# Editing a minibinder against a WYL domain-containing protein

Target, a WYL domain-containing protein: MDMLDFLEDAIDQMRVISITYAPGDRVIEPHALGRTRDGHYVLRAYQTSGATSSGKPEGWKLFRVDRIYDACGLDMKFEFPRPLYNPLDSAMRGGVIAHL

Starting binder: NFYDKYNPGSPAFKLYAQKSEELLRAFADGRKTKKEVAKEFIAFLEEQKKHADKDQAKAYQILIEHLKKILAKLEAAKQN

All structures and binding effects described here were computed; none were measured.

## 1. K34I

The predicted binding outlook for K34I was strongly negative. In the starting binder, K34 on helix 3 lay against target E79 and F80 and formed a salt bridge with the glutamate. Isoleucine has neither the charge nor the reach for that pairing, which may be why the mutant could not be placed reliably on the target.

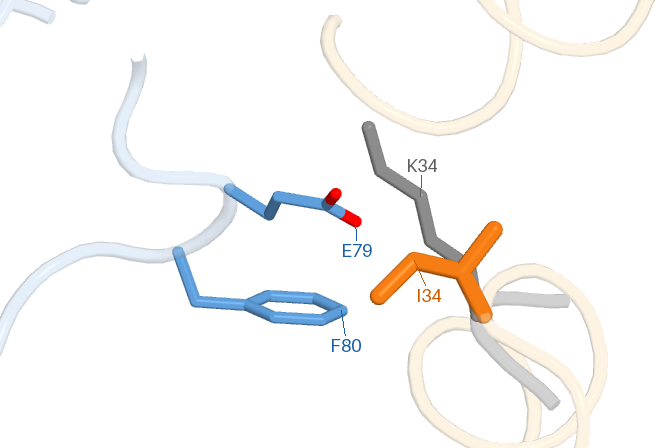
K34I, with the old side chain in gray, the new one in orange, and target E79 and F80 in blue. Here and below, any dashes link polar atoms that lie close in one sampled model; the text counts only contacts that most of the models share.

## 2. L24Y

The computed verdict on L24Y was highly beneficial. On helix 2, leucine had touched target F80 and P83. Tyrosine kept both, extended over P81 and R82, and hydrogen-bonded to R82. A broad ring with a polar tip plausibly suited this loop, where aromatic and proline surfaces flank an arginine. Elsewhere, binder F2 gained target R44 and W60, binder Y3 gained target L84, and binder L63 lost target P87. This mutant became the current lead.

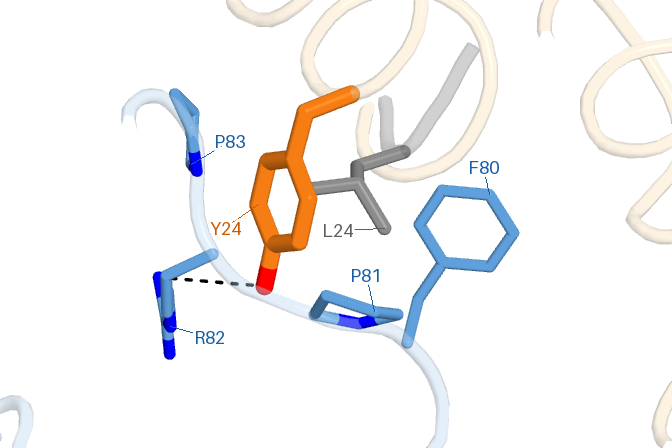
L24Y beside target F80, P81, R82 and P83.

## 3. Y3L

Y3L was predicted to be neutral for binding. The helix 1 tyrosine had rested against target L84, Y85 and N86, and leucine retained L84 and N86. Binder F2 picked up target N86, while binder A17 lost target L84. The ring seemed dispensable, but the edit was not kept.

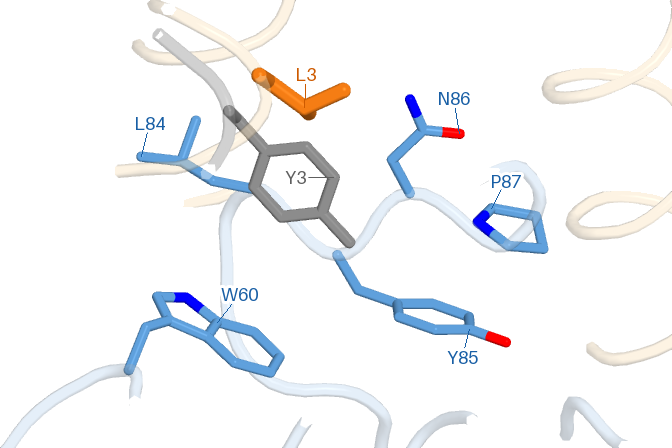
Y3L with target W60, L84, Y85, N86 and P87.

## 4. Y24Q

For Y24Q, the modelled outlook was far worse than for the current lead. No dependable binding pose emerged. Glutamine can form hydrogen bonds, but it lacks the flat face that tyrosine had laid across target F80 through P83, so a polar tip alone was apparently insufficient.

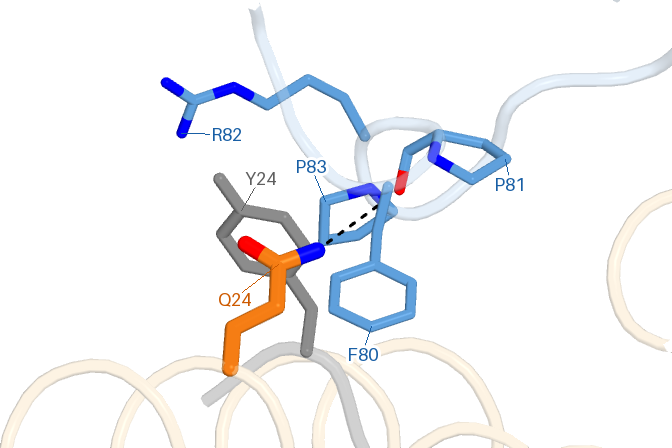
Y24Q with target F80 through P83.

## 5. Y24D

Y24D drew a strongly detrimental prediction. Aspartate touched only target P83, giving up F80, P81 and the hydrogen bond to R82. Binder F2 also lost target W60, although binder L63 regained target P87. An acid near an arginine might look attractive, but no salt bridge appeared, and the short side chain probably left too much of the loop uncovered.

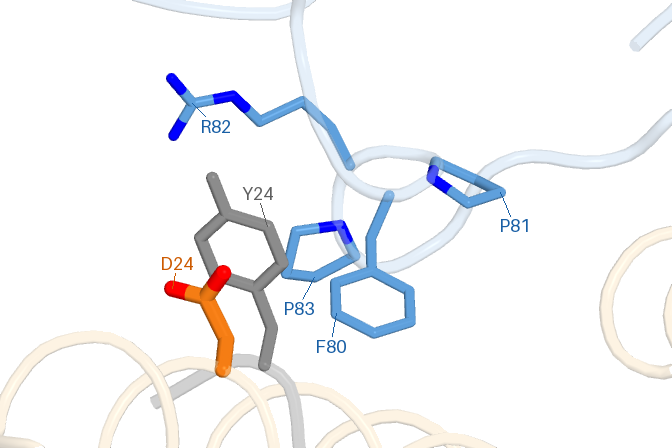
Y24D with target F80 through P83.

## 6. E21V

E21V was neutral for predicted binding and was not retained. Glutamate and valine both met target P83 from helix 2, suggesting that this contact needed no charge. Binder F27 lost its contact with target F80 at no evident net cost.

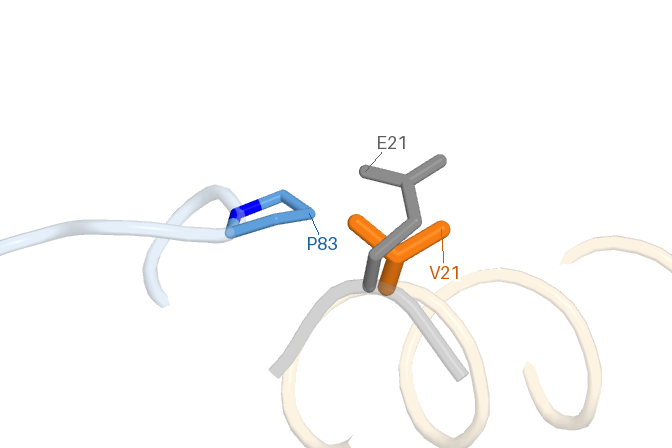
E21V beside target P83.

## 7. P8K

The computed outlook for P8K was positive. Neither residue at this binder loop position made a lasting contact with the target, and binder Y3 and A17 both lost target L84. Replacing proline frees the backbone, and lysine adds charge, but the contacts did not explain the gain. P8K joined L24Y in the current lead.

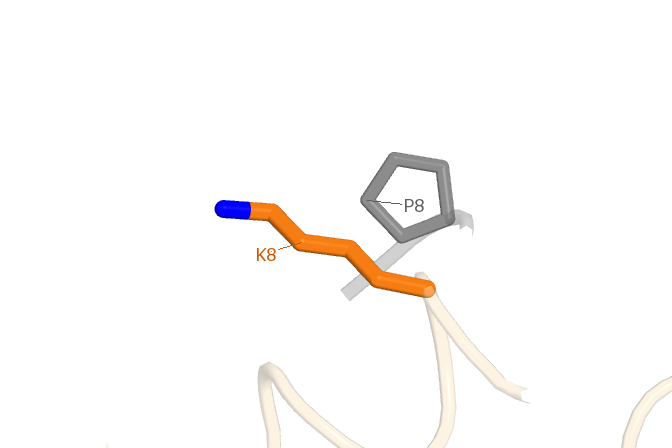
P8K, with no target residue near enough to be drawn.

## 8. Y3L+D29E+K73E+Q79L

The predicted verdict on Y3L+D29E+K73E+Q79L was beneficial. In the current lead, binder Y3 had lain against target R44 and W60, whereas leucine settled on target L84, a natural hydrophobic partner. Binder positions 29 on helix 2, 73 on helix 4 and 79 in the terminal loop had no stable contacts before or after, and binder F2 lost target R44.

Y3L alone had been neutral in an earlier background, so no single edit could take the credit. All four were carried into the current lead.

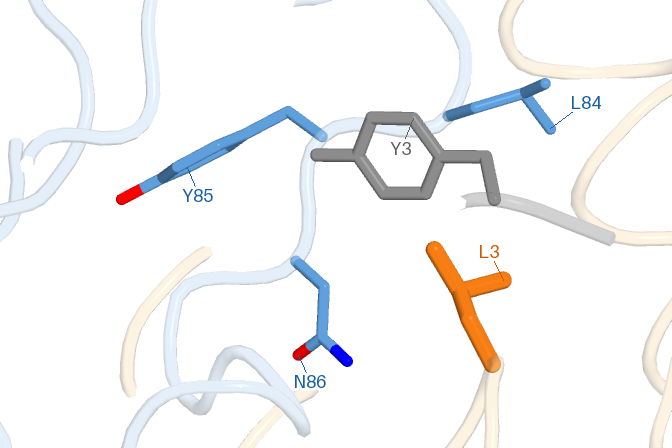
Y3L near target L84, Y85 and N86, with the old binder superposed on the new pose.

## 9. D4S+F27M+F41A+L63A

D4S+F27M+F41A+L63A was very unfavorable for modelled binding. On helix 3, F41A removed a ring that had rested on target F80, although binder A38 now touched that residue. On helix 2, F27M kept target F80 but lost E79. L63A on helix 4 exchanged target Y85 for P87, and S4 on helix 1 grazed target S90 and R93, where aspartate had held no regular contact. Thinner packing around F80 was a reasonable suspect, though this mutant could not separate the edits.

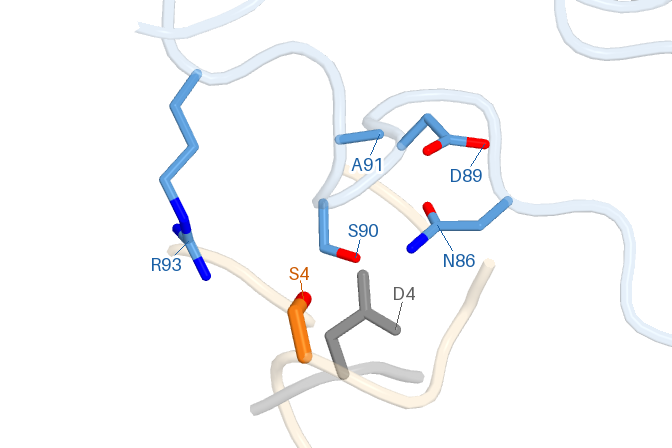
D4S with target N86, D89, S90, A91 and R93.

## 10. N1T+Y24F+H66L+I70V

The expected effect of N1T+Y24F+H66L+I70V on binding was negative. Without the hydroxyl, binder F24 kept target F80, R82 and P83 but lost P81 and the hydrogen bond. On helix 4, H66L retained target P81 and L100 but lost M14, and I70V withdrew from target F80. The terminal N1T went from brushing target D89 and S90 to brushing only S90.

Despite some new packing elsewhere, binder K34 lost its hydrogen bond to the target E79 backbone, and binder F41 left target F80. The missing hydroxyl may have contributed, but its effect was not isolated.

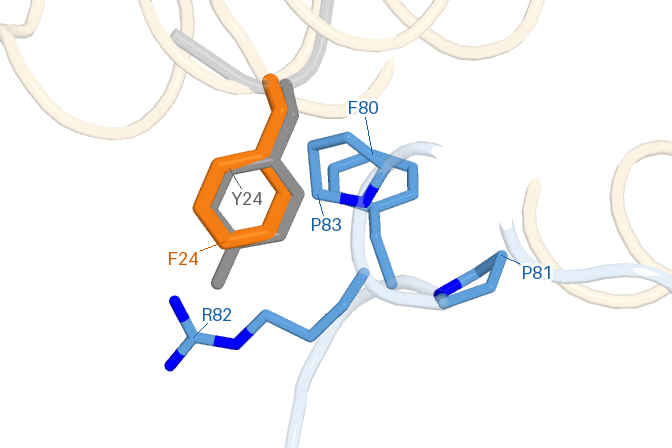
Y24F with target F80 through P83.

## 11. Y24L

The reversion Y24L was computed to be highly detrimental. Leucine reached target F80, R82 and P83, but missed P81 and could not hydrogen-bond to R82. Binder S20 and K34 lost their hydrogen bonds to the target backbone at L84 and E79, respectively, and binder F41 again left target F80. New contacts from binder Y6, K34 and A59 did not compensate. Tyrosine thus seemed to help seat the surrounding interface as well as making its own contacts.

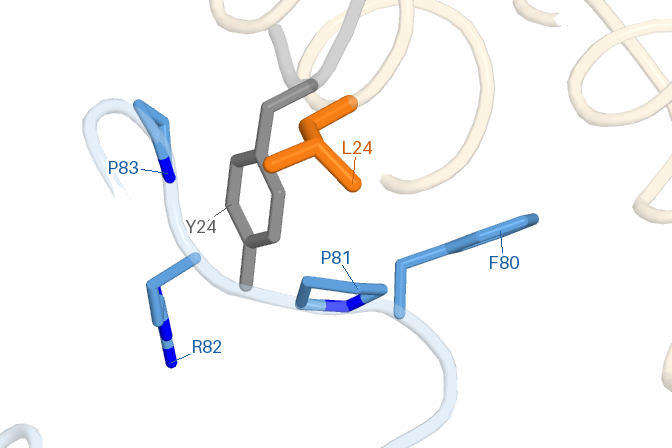
Y24L with target F80 through P83.

## 12. K50S

K50S was neutral for computed binding. Neither side chain at this helix 3 position engaged the target consistently, which fitted the lack of effect. The current lead kept its lysine.

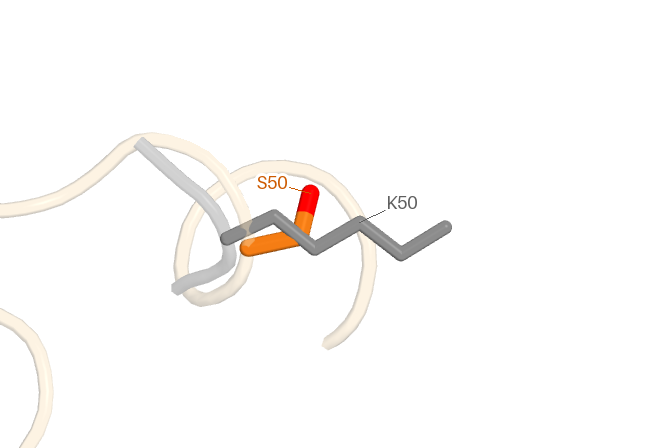
K50S, with no target residue close enough to show.

## 13. D4S

The predicted outlook for D4S alone was neutral, and it was not adopted. Aspartate had no persistent partner, and serine only skimmed target S90. This pointed to the other edits in mutant 9, at binder positions 27, 41 and 63, as the likelier source of that large loss.

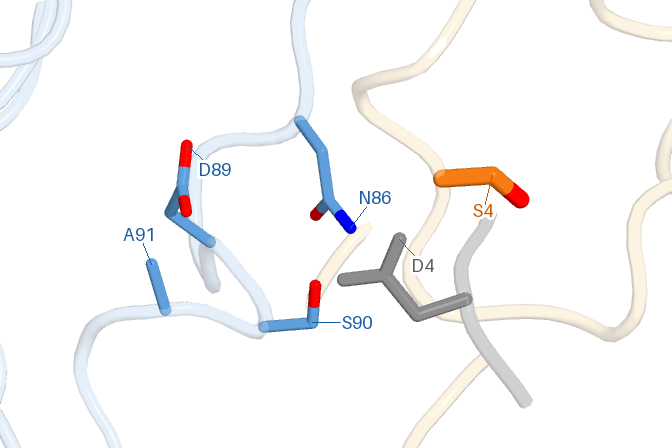
D4S with target N86, D89, S90 and A91.

## 14. I70V

The modelled verdict on I70V was inconsequential. Shortening the side chain by a carbon removed its contact with target F80, so not every contact with that ring appeared essential. It also made I70V an unlikely sole cause of the decline in mutant 10. Isoleucine stayed.

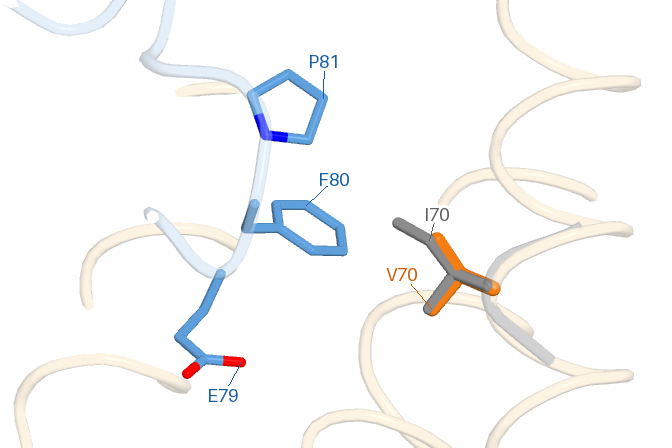
I70V with target E79, F80 and P81.

## 15. L3R+Y24H+F27S+I62Y

L3R+Y24H+F27S+I62Y was predicted to be very unfavorable for binding. The mutant had no trustworthy pose from which to read new contacts. L3R put a charge where leucine had met target L84, Y24H shrank the ring covering target F80 through P83, and F27S removed the ring beside target E79 and F80. I62Y added bulk where helix 4 had fitted against target P87, L88 and H99. Any of these could have contributed.

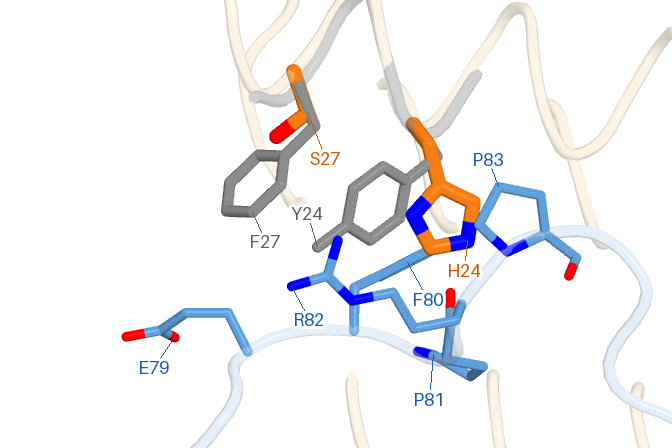
Y24H and F27S near target E79 through P83, with the mutant superposed on the earlier design's pose.

## 16. F2M

For F2M, the computed outlook was neutral. Phenylalanine on helix 1 had only glanced off target N86, while the more flexible methionine lay against target R44 and L84. The added contacts brought no clear benefit, and the edit was left behind.

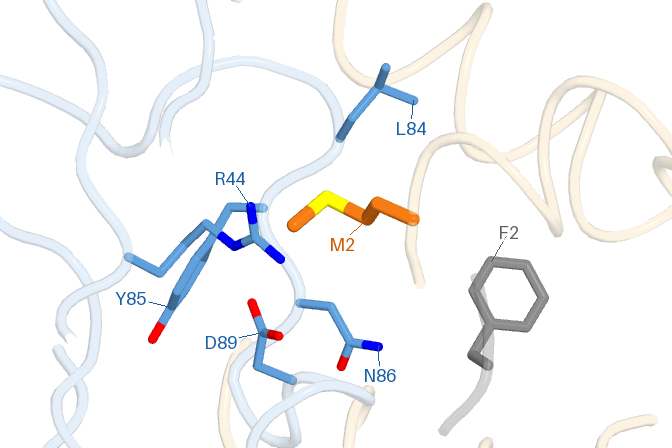
F2M near target R44, L84, Y85, N86 and D89, with the old binder superposed on the new pose.

## 17. A17N+S20D+V37F+H66D

A17N+S20D+V37F+H66D received a strongly detrimental prediction. The binder adopted a different pose. On helix 2, A17N traded target L84 for a faint contact with P81, and S20D kept the hydrogen bond to the target L84 backbone but lost P83. V37F on helix 3 moved from target F80 to P83 and L84, while H66D left target M14, P81 and L100 to hydrogen-bond with Y46. Extra bulk and charge on a largely nonpolar face probably disrupted the original fit, though no edit could be singled out.

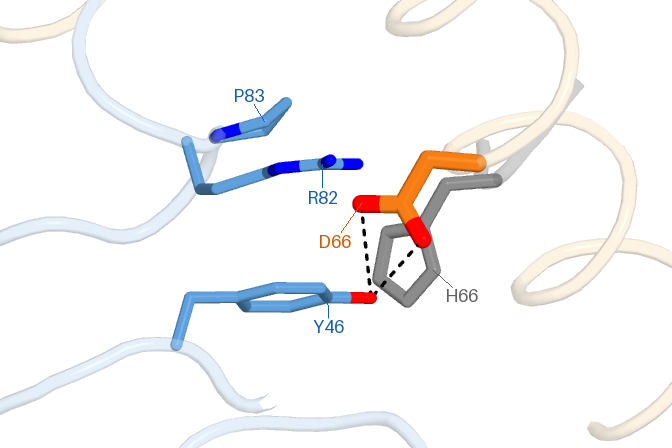
H66D near target Y46, R82 and P83, with the old binder superposed on the new pose.

## 18. F41L

F41L was very unfavorable for predicted binding. Leucine did not maintain the phenylalanine's contact with target F80, and the pose shifted. Binder Y16 lost target L84 and its hydrogen bond to the Y85 backbone, and binder S20 lost target P83. Binder Y6 instead met target R44, W60 and the N86 backbone.

Hydrophobicity alone seemed insufficient at position 41, where the ring's reach or shape probably mattered. That reading also fitted the loss in mutant 9, which carried alanine there.

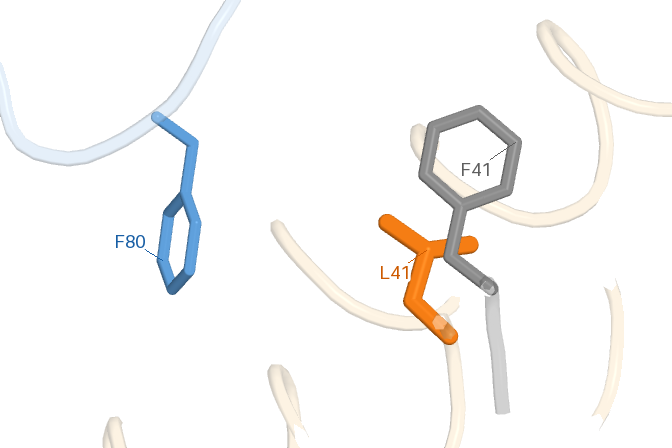
F41L beside target F80.

## 19. I70L

The modelled outlook for I70L was neutral. Leucine touched target F80 just as isoleucine had. Together with I70V, this suggested a position tolerant of different aliphatic side chains, and the current lead was unchanged.

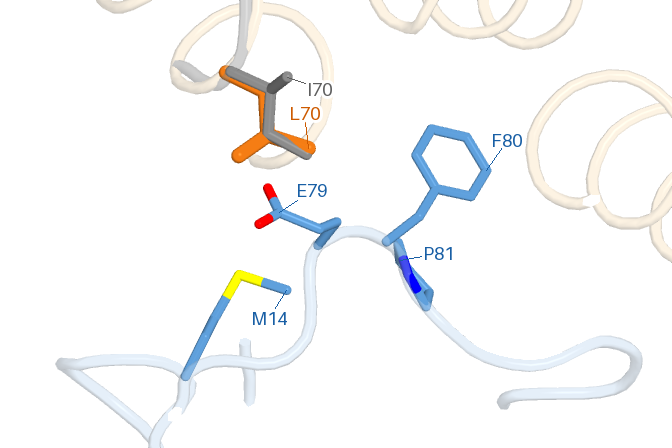
I70L with target M14, E79, F80 and P81.

## The final design

The best design was mutant 8, carrying Y3L+P8K+L24Y+D29E+K73E+Q79L. Its predicted binding was far better than that of the starting binder, and its interface was modelled with confidence.

Final binder: NFLDKYNKGSPAFKLYAQKSEELYRAFAEGRKTKKEVAKEFIAFLEEQKKHADKDQAKAYQILIEHLKKILAELEAAKLN

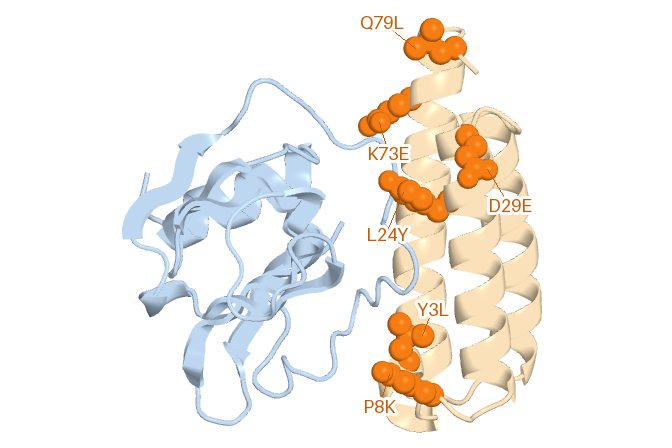
The whole final complex, with the target in pale blue, the binder in pale orange, and side chains that differ from the start as orange spheres.

## What this target wants from a binder

The predictions favored a binder that covered the target loop from E79 to L88 with nonpolar side chains and a few well-placed polar groups. The clearest preference was for tyrosine at binder position 24, spanning target F80 through P83 and hydrogen-bonding to R82. Single edits also supported phenylalanine at 41, against target F80, and lysine at 34, paired with target E79.

Other contacts in the final model were tested only in combination or not at all. Binder F27, V37 and L67 helped enclose target F80. Binder F13, Y16 and A17 gathered around target L84, with binder Y16 and S20 hydrogen-bonding to the target backbone. On helix 4, I62 met target P87, L88 and H99, L63 met target Y85, and H66 met target M14, P81 and L100.

Binder positions 2, 3, 4, 21, 50 and 70 tolerated the single edits tried, and lysine was favored over proline at 8 without any lasting target contact. The predictions argued against replacing binder Y24, shrinking F41 or giving up the K34 salt bridge and, less specifically, against changing size or charge at several closely packed positions at once.